A histidine gives this target its name: it is the Hpt domain-containing protein of Massilia glaciei, and histidine phosphotransfer domains use that residue to relay a phosphoryl group. Our binder is a helical miniprotein of 86 residues. Every structure and every effect on binding here comes from computation, not from experiment.

The target sequence: MVSLMSRGFSEPQENAMTPTDLPAACGDAPEGSPAAILDTEEGLDRVMGNRALYARMLRRFRAEYEGFSAALGVVLGAGETERAKRQAHTLKGAAGMIGACRVHQQAGALEDAIGGVAGAGLWQPELAKLDRELGLALRALDGALGDKSGPGAIG

The starting binder: SLAEDIAARLRELGREMAAAILNNDPPAYERLQEEFLDLAQDFAEAARRDPDVSDEEERALYDEVLNALFPAWRERRRRRRRRRRR

Predicted complex (target, then binder):
């Protein structure tokens, strides 16, 4: 249940080290690169090129975040908005760490929708978008691990 | 408490990982990060049992760790940029 990145950063991060969502996390984007479903070059750089350690991080991410959107929906439906906001913040950090750039961005958008600058703006659409992006990222993660898994892989 | 002891070690590991990055020491980084990942699991378990550890305190712990790491990652990325230009 616990991941290295289970705790991210406070939402209003106006201080030094503001890109505490991971600095330029996904986002010293190479020239011409849109937000990546999984940017393995950046993820490997976070672990100094250690492929085995990166693979371990990917497996931990999968174990921690498979089914996460449904679980978060339950927390939100129960009205536990502070808990949900912290969980979205944690996913944002973890996704950035492994190079799951679109999940990183969408978790931030969901965190904002929960946190109430647009609090009257509904979190439900942002959660639906997050579920889609997380599904894409988990499938890409399986490919990076060499599981021969496309979408709907067994195991 | 056990949770506080593990948190202190996690903070130390964050600083040591940053030093390993800055010293360009991948074996040290690998060992430290493996220990960090294992202790992070232990911390979560200990924190569940310890009413003195709040979600806010757990967040602050990992913020401290990441604040130690960010400058080191930024510097490493600058060094690696030169490699791409051959």
């Amino acid at each position: 249940m616990v991941s290295l990145m289970s705790r991210g950063f406070s939402e209003p991060q106006e201080n030094a080290m503001t890109p505490t969502d991971l600095p330029a996390a996904c986002g010293d984007a190479p020239e011409g690169s849109p937000a990546a479903i999984l940017d393995t070059e950046e993820g490997l750089d976070r672990v100094m090129g250690n492929r085995a350690l990166y693979a371990r991080m990917l497996r931990r991410f999968r174990a921690e975040y498979e089914g996460f959107s449904a679980a978060l929906g339950v927390v939100l439906g129960a009205g536990e908005t502070e808990r949900a906001k912290r969980q979205a913040h944690t996913l944002k950090g973890a996704a950035g760490m492994i190079g799951a750039c679109r999940v990183h961005q969408q978790a931030g958008a969901l965190e904002d929708a929960i946190g109430g600058v647009a609090g009257a703006g509904l979190w439900q659409p942002e959660l639906a978008k997050l579920d889609r992006e997380l599904g894409l990222a988990l499938r890409a993660l399986d490919g990076a691990l060499g599981d021969k898994s496309g979408p709907g892989a067994i195991g | 408490s056990l949770a506080e002891d593990i948190a202190a070690r996690l903070r130390e590991l964050g600083r040591e990982m940053a030093a390993a990055i800055l010293n360009n020491d991948p074996p040290a980084y690998e060992r430290l990060q493996e220990e960090f990942l294992d202790l992070a699991q232990d911390f979560a378990e200990a924190a569940r049992r310890d009413p003195d550890v709040s979600d806010e305190e757990e967040r602050a712990l990992y913020d401290e760790v990441l604040n130690a790491l960010f400058p080191a990652w930024r510097e490493r990325r600058r060094r690696r940029r030169r490699r791409r230009r051959r």

Each trial mutates the best binder so far, which we call the reference.

What's the likely effect of F36Y/F70P? The binder's F36 sits in helix 2 and F70 in helix 3, but the starting design has no reliable placement on the target, so we cannot say what they touch. Likely a loss in binding. The variant finds no definite position either. Proline tends to break helices, which may contribute.

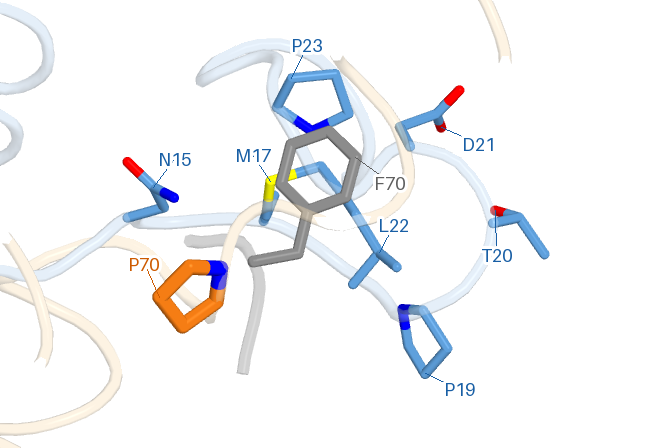
F70P, with the old side chain in gray, the new one in orange, and target residues including M17, D21 and L22 in blue. Throughout, dashed lines are the polar contacts of just the one model drawn; the text goes by what most predictions agree on, which may be fewer bonds.

Now evaluate E58L/L66R, both in helix 3 and without known partners: better binder, worse binder, or equivalent? Worse, by prediction. An acid becomes hydrophobic and a leucine becomes charged, but with the placement still uncertain, no contact explains the result.

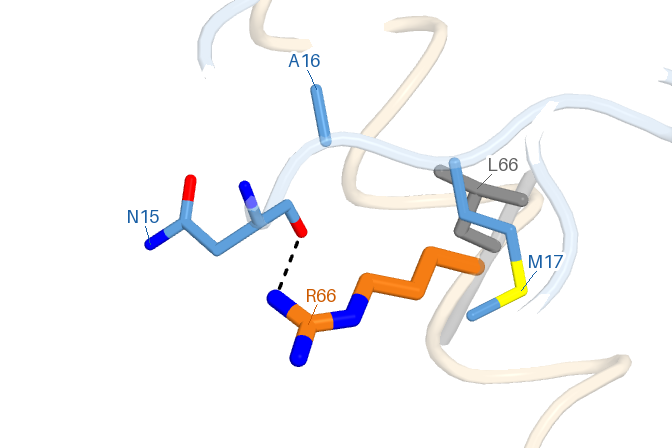
L66R, shown with target residues N15, A16 and M17.

Should we prioritize F70M/R76K when choosing which binders to make? In helix 3, it trades a ring for a flexible chain and one positive group for another. No, predicted binding falls. Even these fairly mild substitutions leave no dependable interface to inspect.

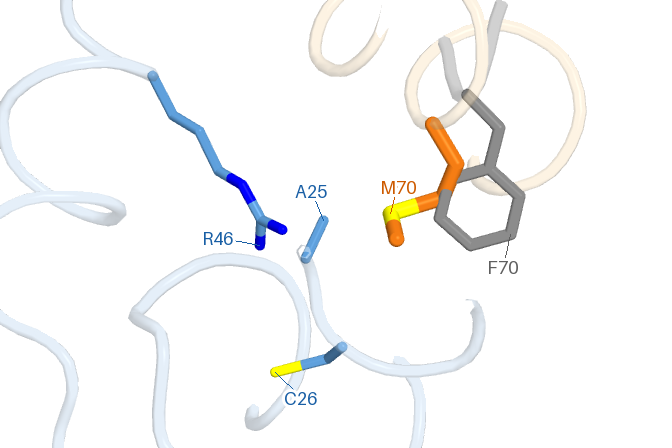
F70M, shown with target residues A25, C26 and R46.

Could you say whether F36S/W73E, which replaces aromatics in helices 2 and 3 with polar residues, is favourable? It is predicted to be unfavourable. The binder remains unplaced, so we can only guess that losing the rings costs useful packing.

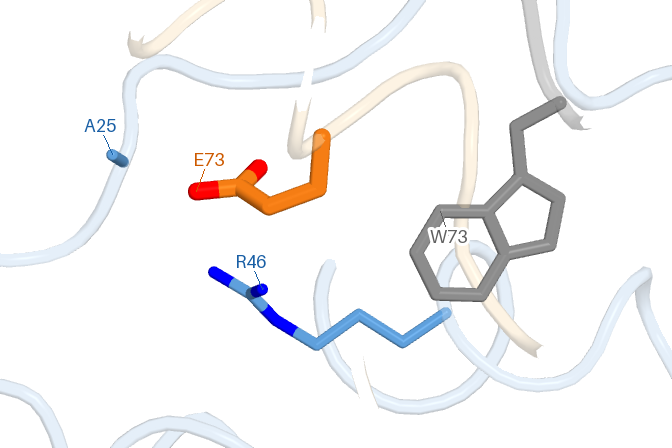
W73E, shown with target residues A25 and R46.

What would you expect from D25P/Q33K, which puts proline in the loop before helix 2 and a positive charge in that helix? Likely a loss in binding. Neither version docks convincingly, and the cause stays open.

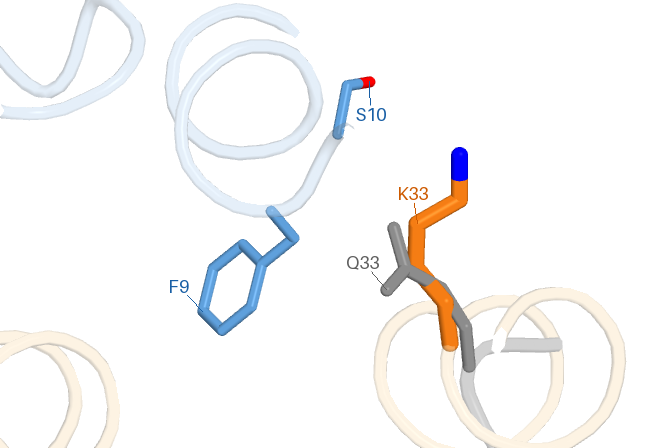
Q33K, shown with target residues F9 and S10.

Is the binder better, worse or equivalent with Y29Q/R74M, which takes a ring from helix 2 and a charge from helix 3? Worse, as modelled, again without trustworthy contacts to tell us why. The starting design remains the reference.

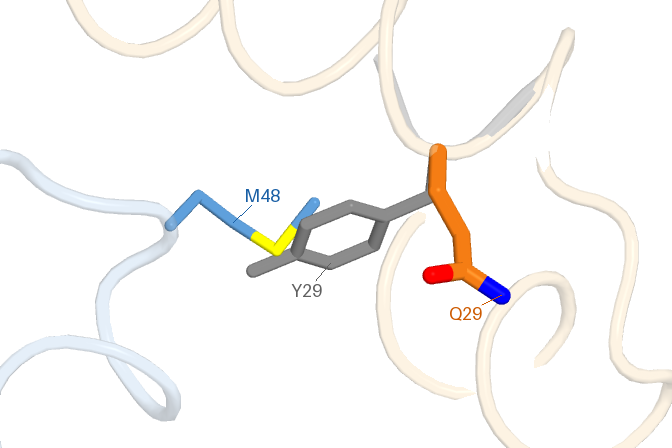
Y29Q, shown with target residue M48.

Does E34L/R74A deserve priority? It replaces an acid in helix 2 and a base in helix 3, neither with an established partner, with nonpolar residues. Yes, predicted binding rises sharply, and the binder now takes a definite position. Its L34 rests against the target's L53 and R56, while A74 makes no lasting contact. Leucine plausibly suits a patch formed by another leucine and an arginine's hydrocarbon stem, though we cannot divide the credit between the mutations. Both go into the new reference.

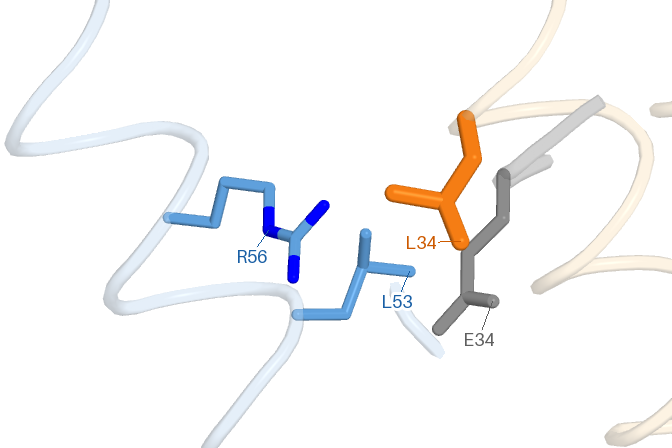
E34L, shown with target residues L53 and R56.

What is R59I/F70M likely to do? In helix 3, the binder's R59 forms a salt bridge with target E82 and lies against R86, H89 and the similarly charged K85, while binder F70 touches target A24. Likely a large loss in binding. I59 only grazes target E11 and R86, and M70 hardly reaches A24. The binder shifts, and its Q33, L34 and D55 lose their packing against target M57, R56 and R86, respectively. The damage seems to spread across both helices, and either mutation could be responsible.

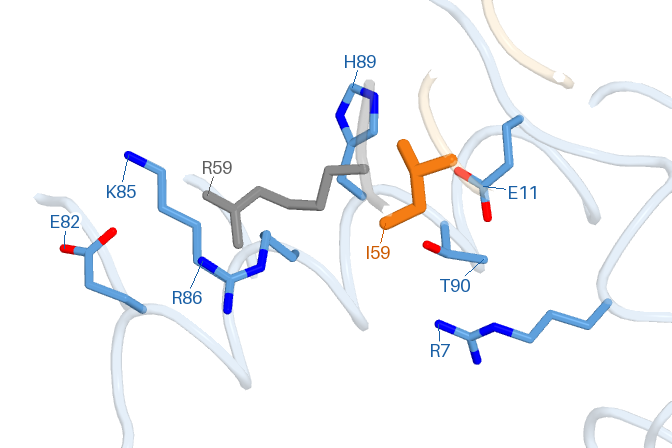
R59I, shown with target residues including E82, K85, R86 and H89.

How would you rate L37F/E56Q: better, worse or equivalent? In helix 2, L37 leans on target R60 and hydrogen-bonds to it through its own backbone; E56, in helix 3, has no steady partner. A worse binder is predicted. F37 reaches target L53, R56, M57 and R60, and binder R77 gains a salt bridge with target D28. But the binder moves, parting its Q33 from target M57 and its E58 from target R86. Accommodating the ring may cost more than its wider contact returns.

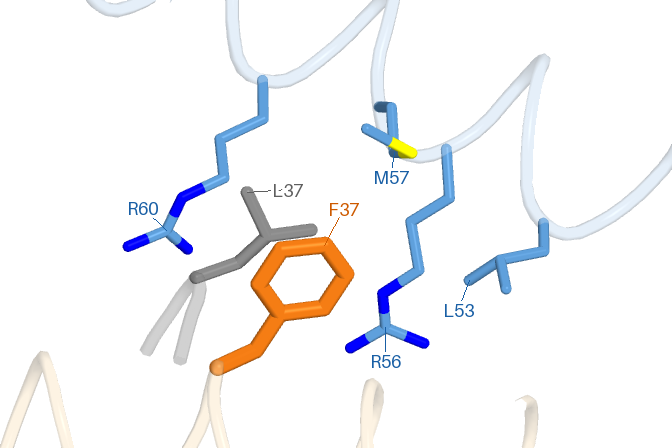
L37F, shown with target residues L53, R56, M57 and R60.

Would you call N24L/Q41T a favourable change? The binder's loop residue N24 just brushes target M48, and Q41 in helix 2 hydrogen-bonds to target R60. No, it is computed to be strongly unfavourable, and the binder loses its defined position. Threonine may be too short for that bond and is less comfortable in a helix, while the loop may need a conformation that asparagine adopts more readily than leucine.

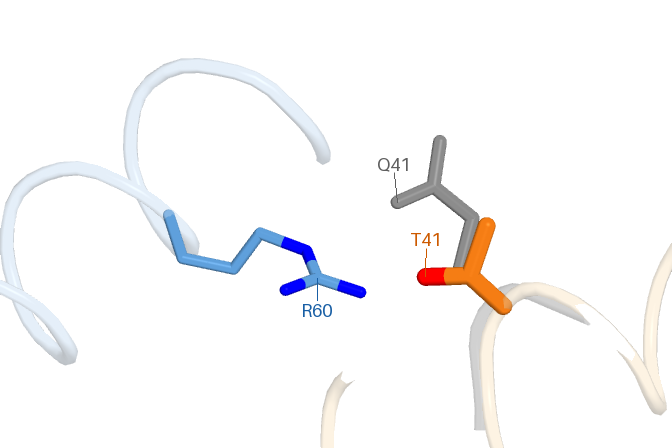
Q41T, shown with target residue R60.

Should E30S/E58R be high on our list to make? E30 in helix 2 hydrogen-bonds to target N50, and E58 in helix 3 lies along target R86 in a salt bridge. No, expected binding falls steeply, and no reliable placement survives. A reasonable inference is that arginine repels the target's R86, while serine may fall short of N50.

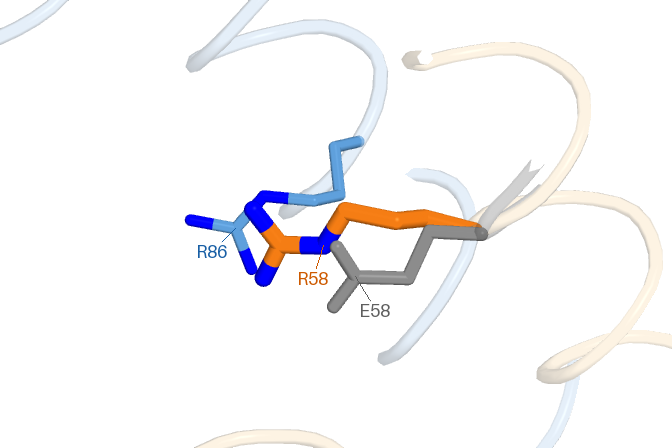
E58R, shown with target residue R86.

What effect do you anticipate from Q33I/L66M? Q33 in helix 2 sits against target L53 and M57, and L66 in helix 3 against target G93 and M97. Likely a loss in binding. I33 keeps its predecessor's partners and adds M97, while M66 retains only M97. As the binder shifts, its F70 leaves target A24 and its W73 loses a hydrogen bond to the backbone of target R46. The new shapes may fit locally at the expense of contacts farther along helix 3.

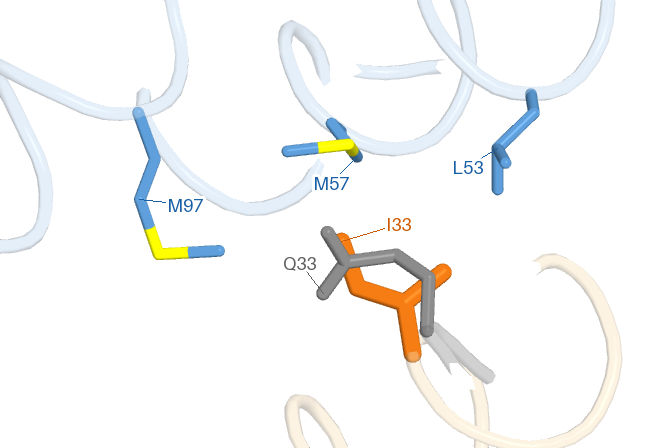
Q33I, shown with target residues L53, M57 and M97.

Evaluate R59I/Y62Q: better, worse or equivalent? The binder's R59 still pairs with target E82 and lies against K85, R86 and H89; Y62, a turn along helix 3, rests on target T90. Better, by prediction, and this becomes the reference. I59 packs against target R86 and H89, and Q62 both touches T90 and hydrogen-bonds to it. The binder resettles, its Y29 gaining a hydrogen bond to the backbone of target R46, although its E56 now approaches the like-charged target E82.

New hydrogen bonds and relief from repulsion by target K85 may outweigh the lost salt bridge. Recall that R59I fares very poorly alongside F70M: the accompanying mutation matters, and neither trial tells us what isoleucine does alone.

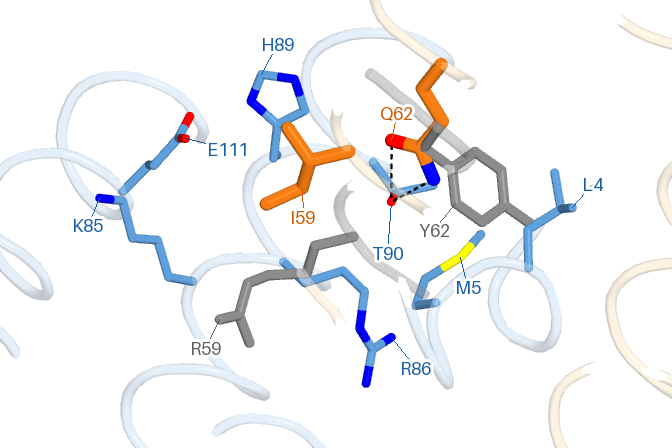
R59I/Y62Q, shown with target residues including K85, R86, H89 and T90.

Is A44F/R76N one to prioritize? A44 in helix 2 has no steady target contact, whereas R76 in helix 3 meets target D45 through a salt bridge and a hydrogen bond to its backbone, and also lies against M48. No, predicted binding drops greatly, and the placement becomes uncertain. Asparagine lacks arginine's charge and reach, which probably matters here, though a bulky F44 could also disturb the binder's fold.

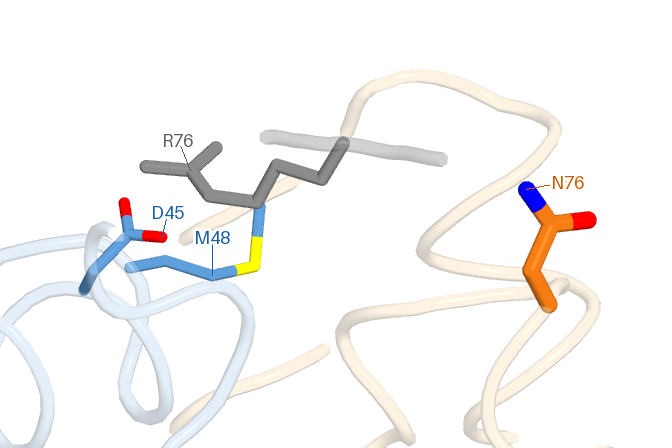
R76N, shown with target residues D45 and M48.

Can you tell whether E57L/D63L, both in helix 3, is favourable? E57 has no regular partner, while D63 touches target M17 and hydrogen-bonds to H89. It is predicted to be very unfavourable. L57 stays unengaged, and L63 meets H89 without the hydrogen bond. In the shifted complex, binder L37 and D38 gain contacts with target R56, but D38 loses its salt bridge to R60, and binder Y29 and Q33 come away from target L53 and M57. A polar partner for the histidine may help keep the whole interface aligned.

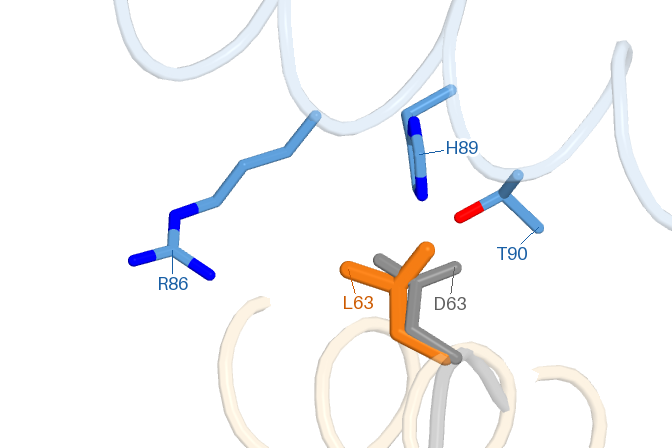
D63L, shown with target residues R86, H89 and T90.

The best design overall therefore carries E34L/R59I/Y62Q/R74A. It has a confidently modelled interface and is predicted to bind far better than the start.

Its sequence: SLAEDIAARLRELGREMAAAILNNDPPAYERLQLEFLDLAQDFAEAARRDPDVSDEEEIALQDEVLNALFPAWAERRRRRRRRRRR

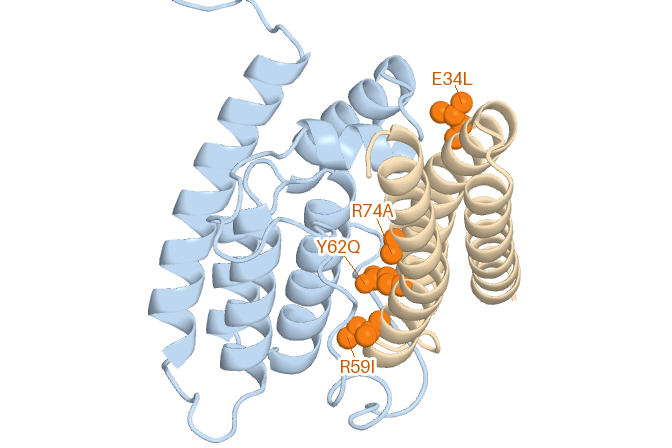
The whole final complex, with the target in pale blue, the binder in pale orange and the side chains of E34L/R59I/Y62Q/R74A as orange spheres.

So what does this target want? Because the mutations come in pairs, preferences at single positions remain inferences. Along binder helix 2, the predictions favor Y29, Q33 and L34 covering the target's hydrophobic V47, M48, L53 and M57, with binder I21 and P26 also meeting M48. At the edge of that patch, the binder's L37 backbone and acidic D38 hold target R60.

Along helix 3, they favor acids at 55 and 58 beside target R86, isoleucine at 59 together with glutamine at 62 against R86, H89 and T90, and a hydrogen-bonding aspartate at 63 for H89. Farther on, the binder's hydrophobic L66, F70 and W73 cover target L22, R46 and M97, and its arginines at 76, 77 and 80 pair with target D45 and E42.

The predictions argue against proline inside helix 3, stripping away the aromatics, a positive charge at 58, and removing the polar partners of target D45, R60 and H89. Nor do they reward extra hydrophobic contact at binder positions 33 or 37 when it comes with losses elsewhere. They favor side chains that let both helices sit on the target at once.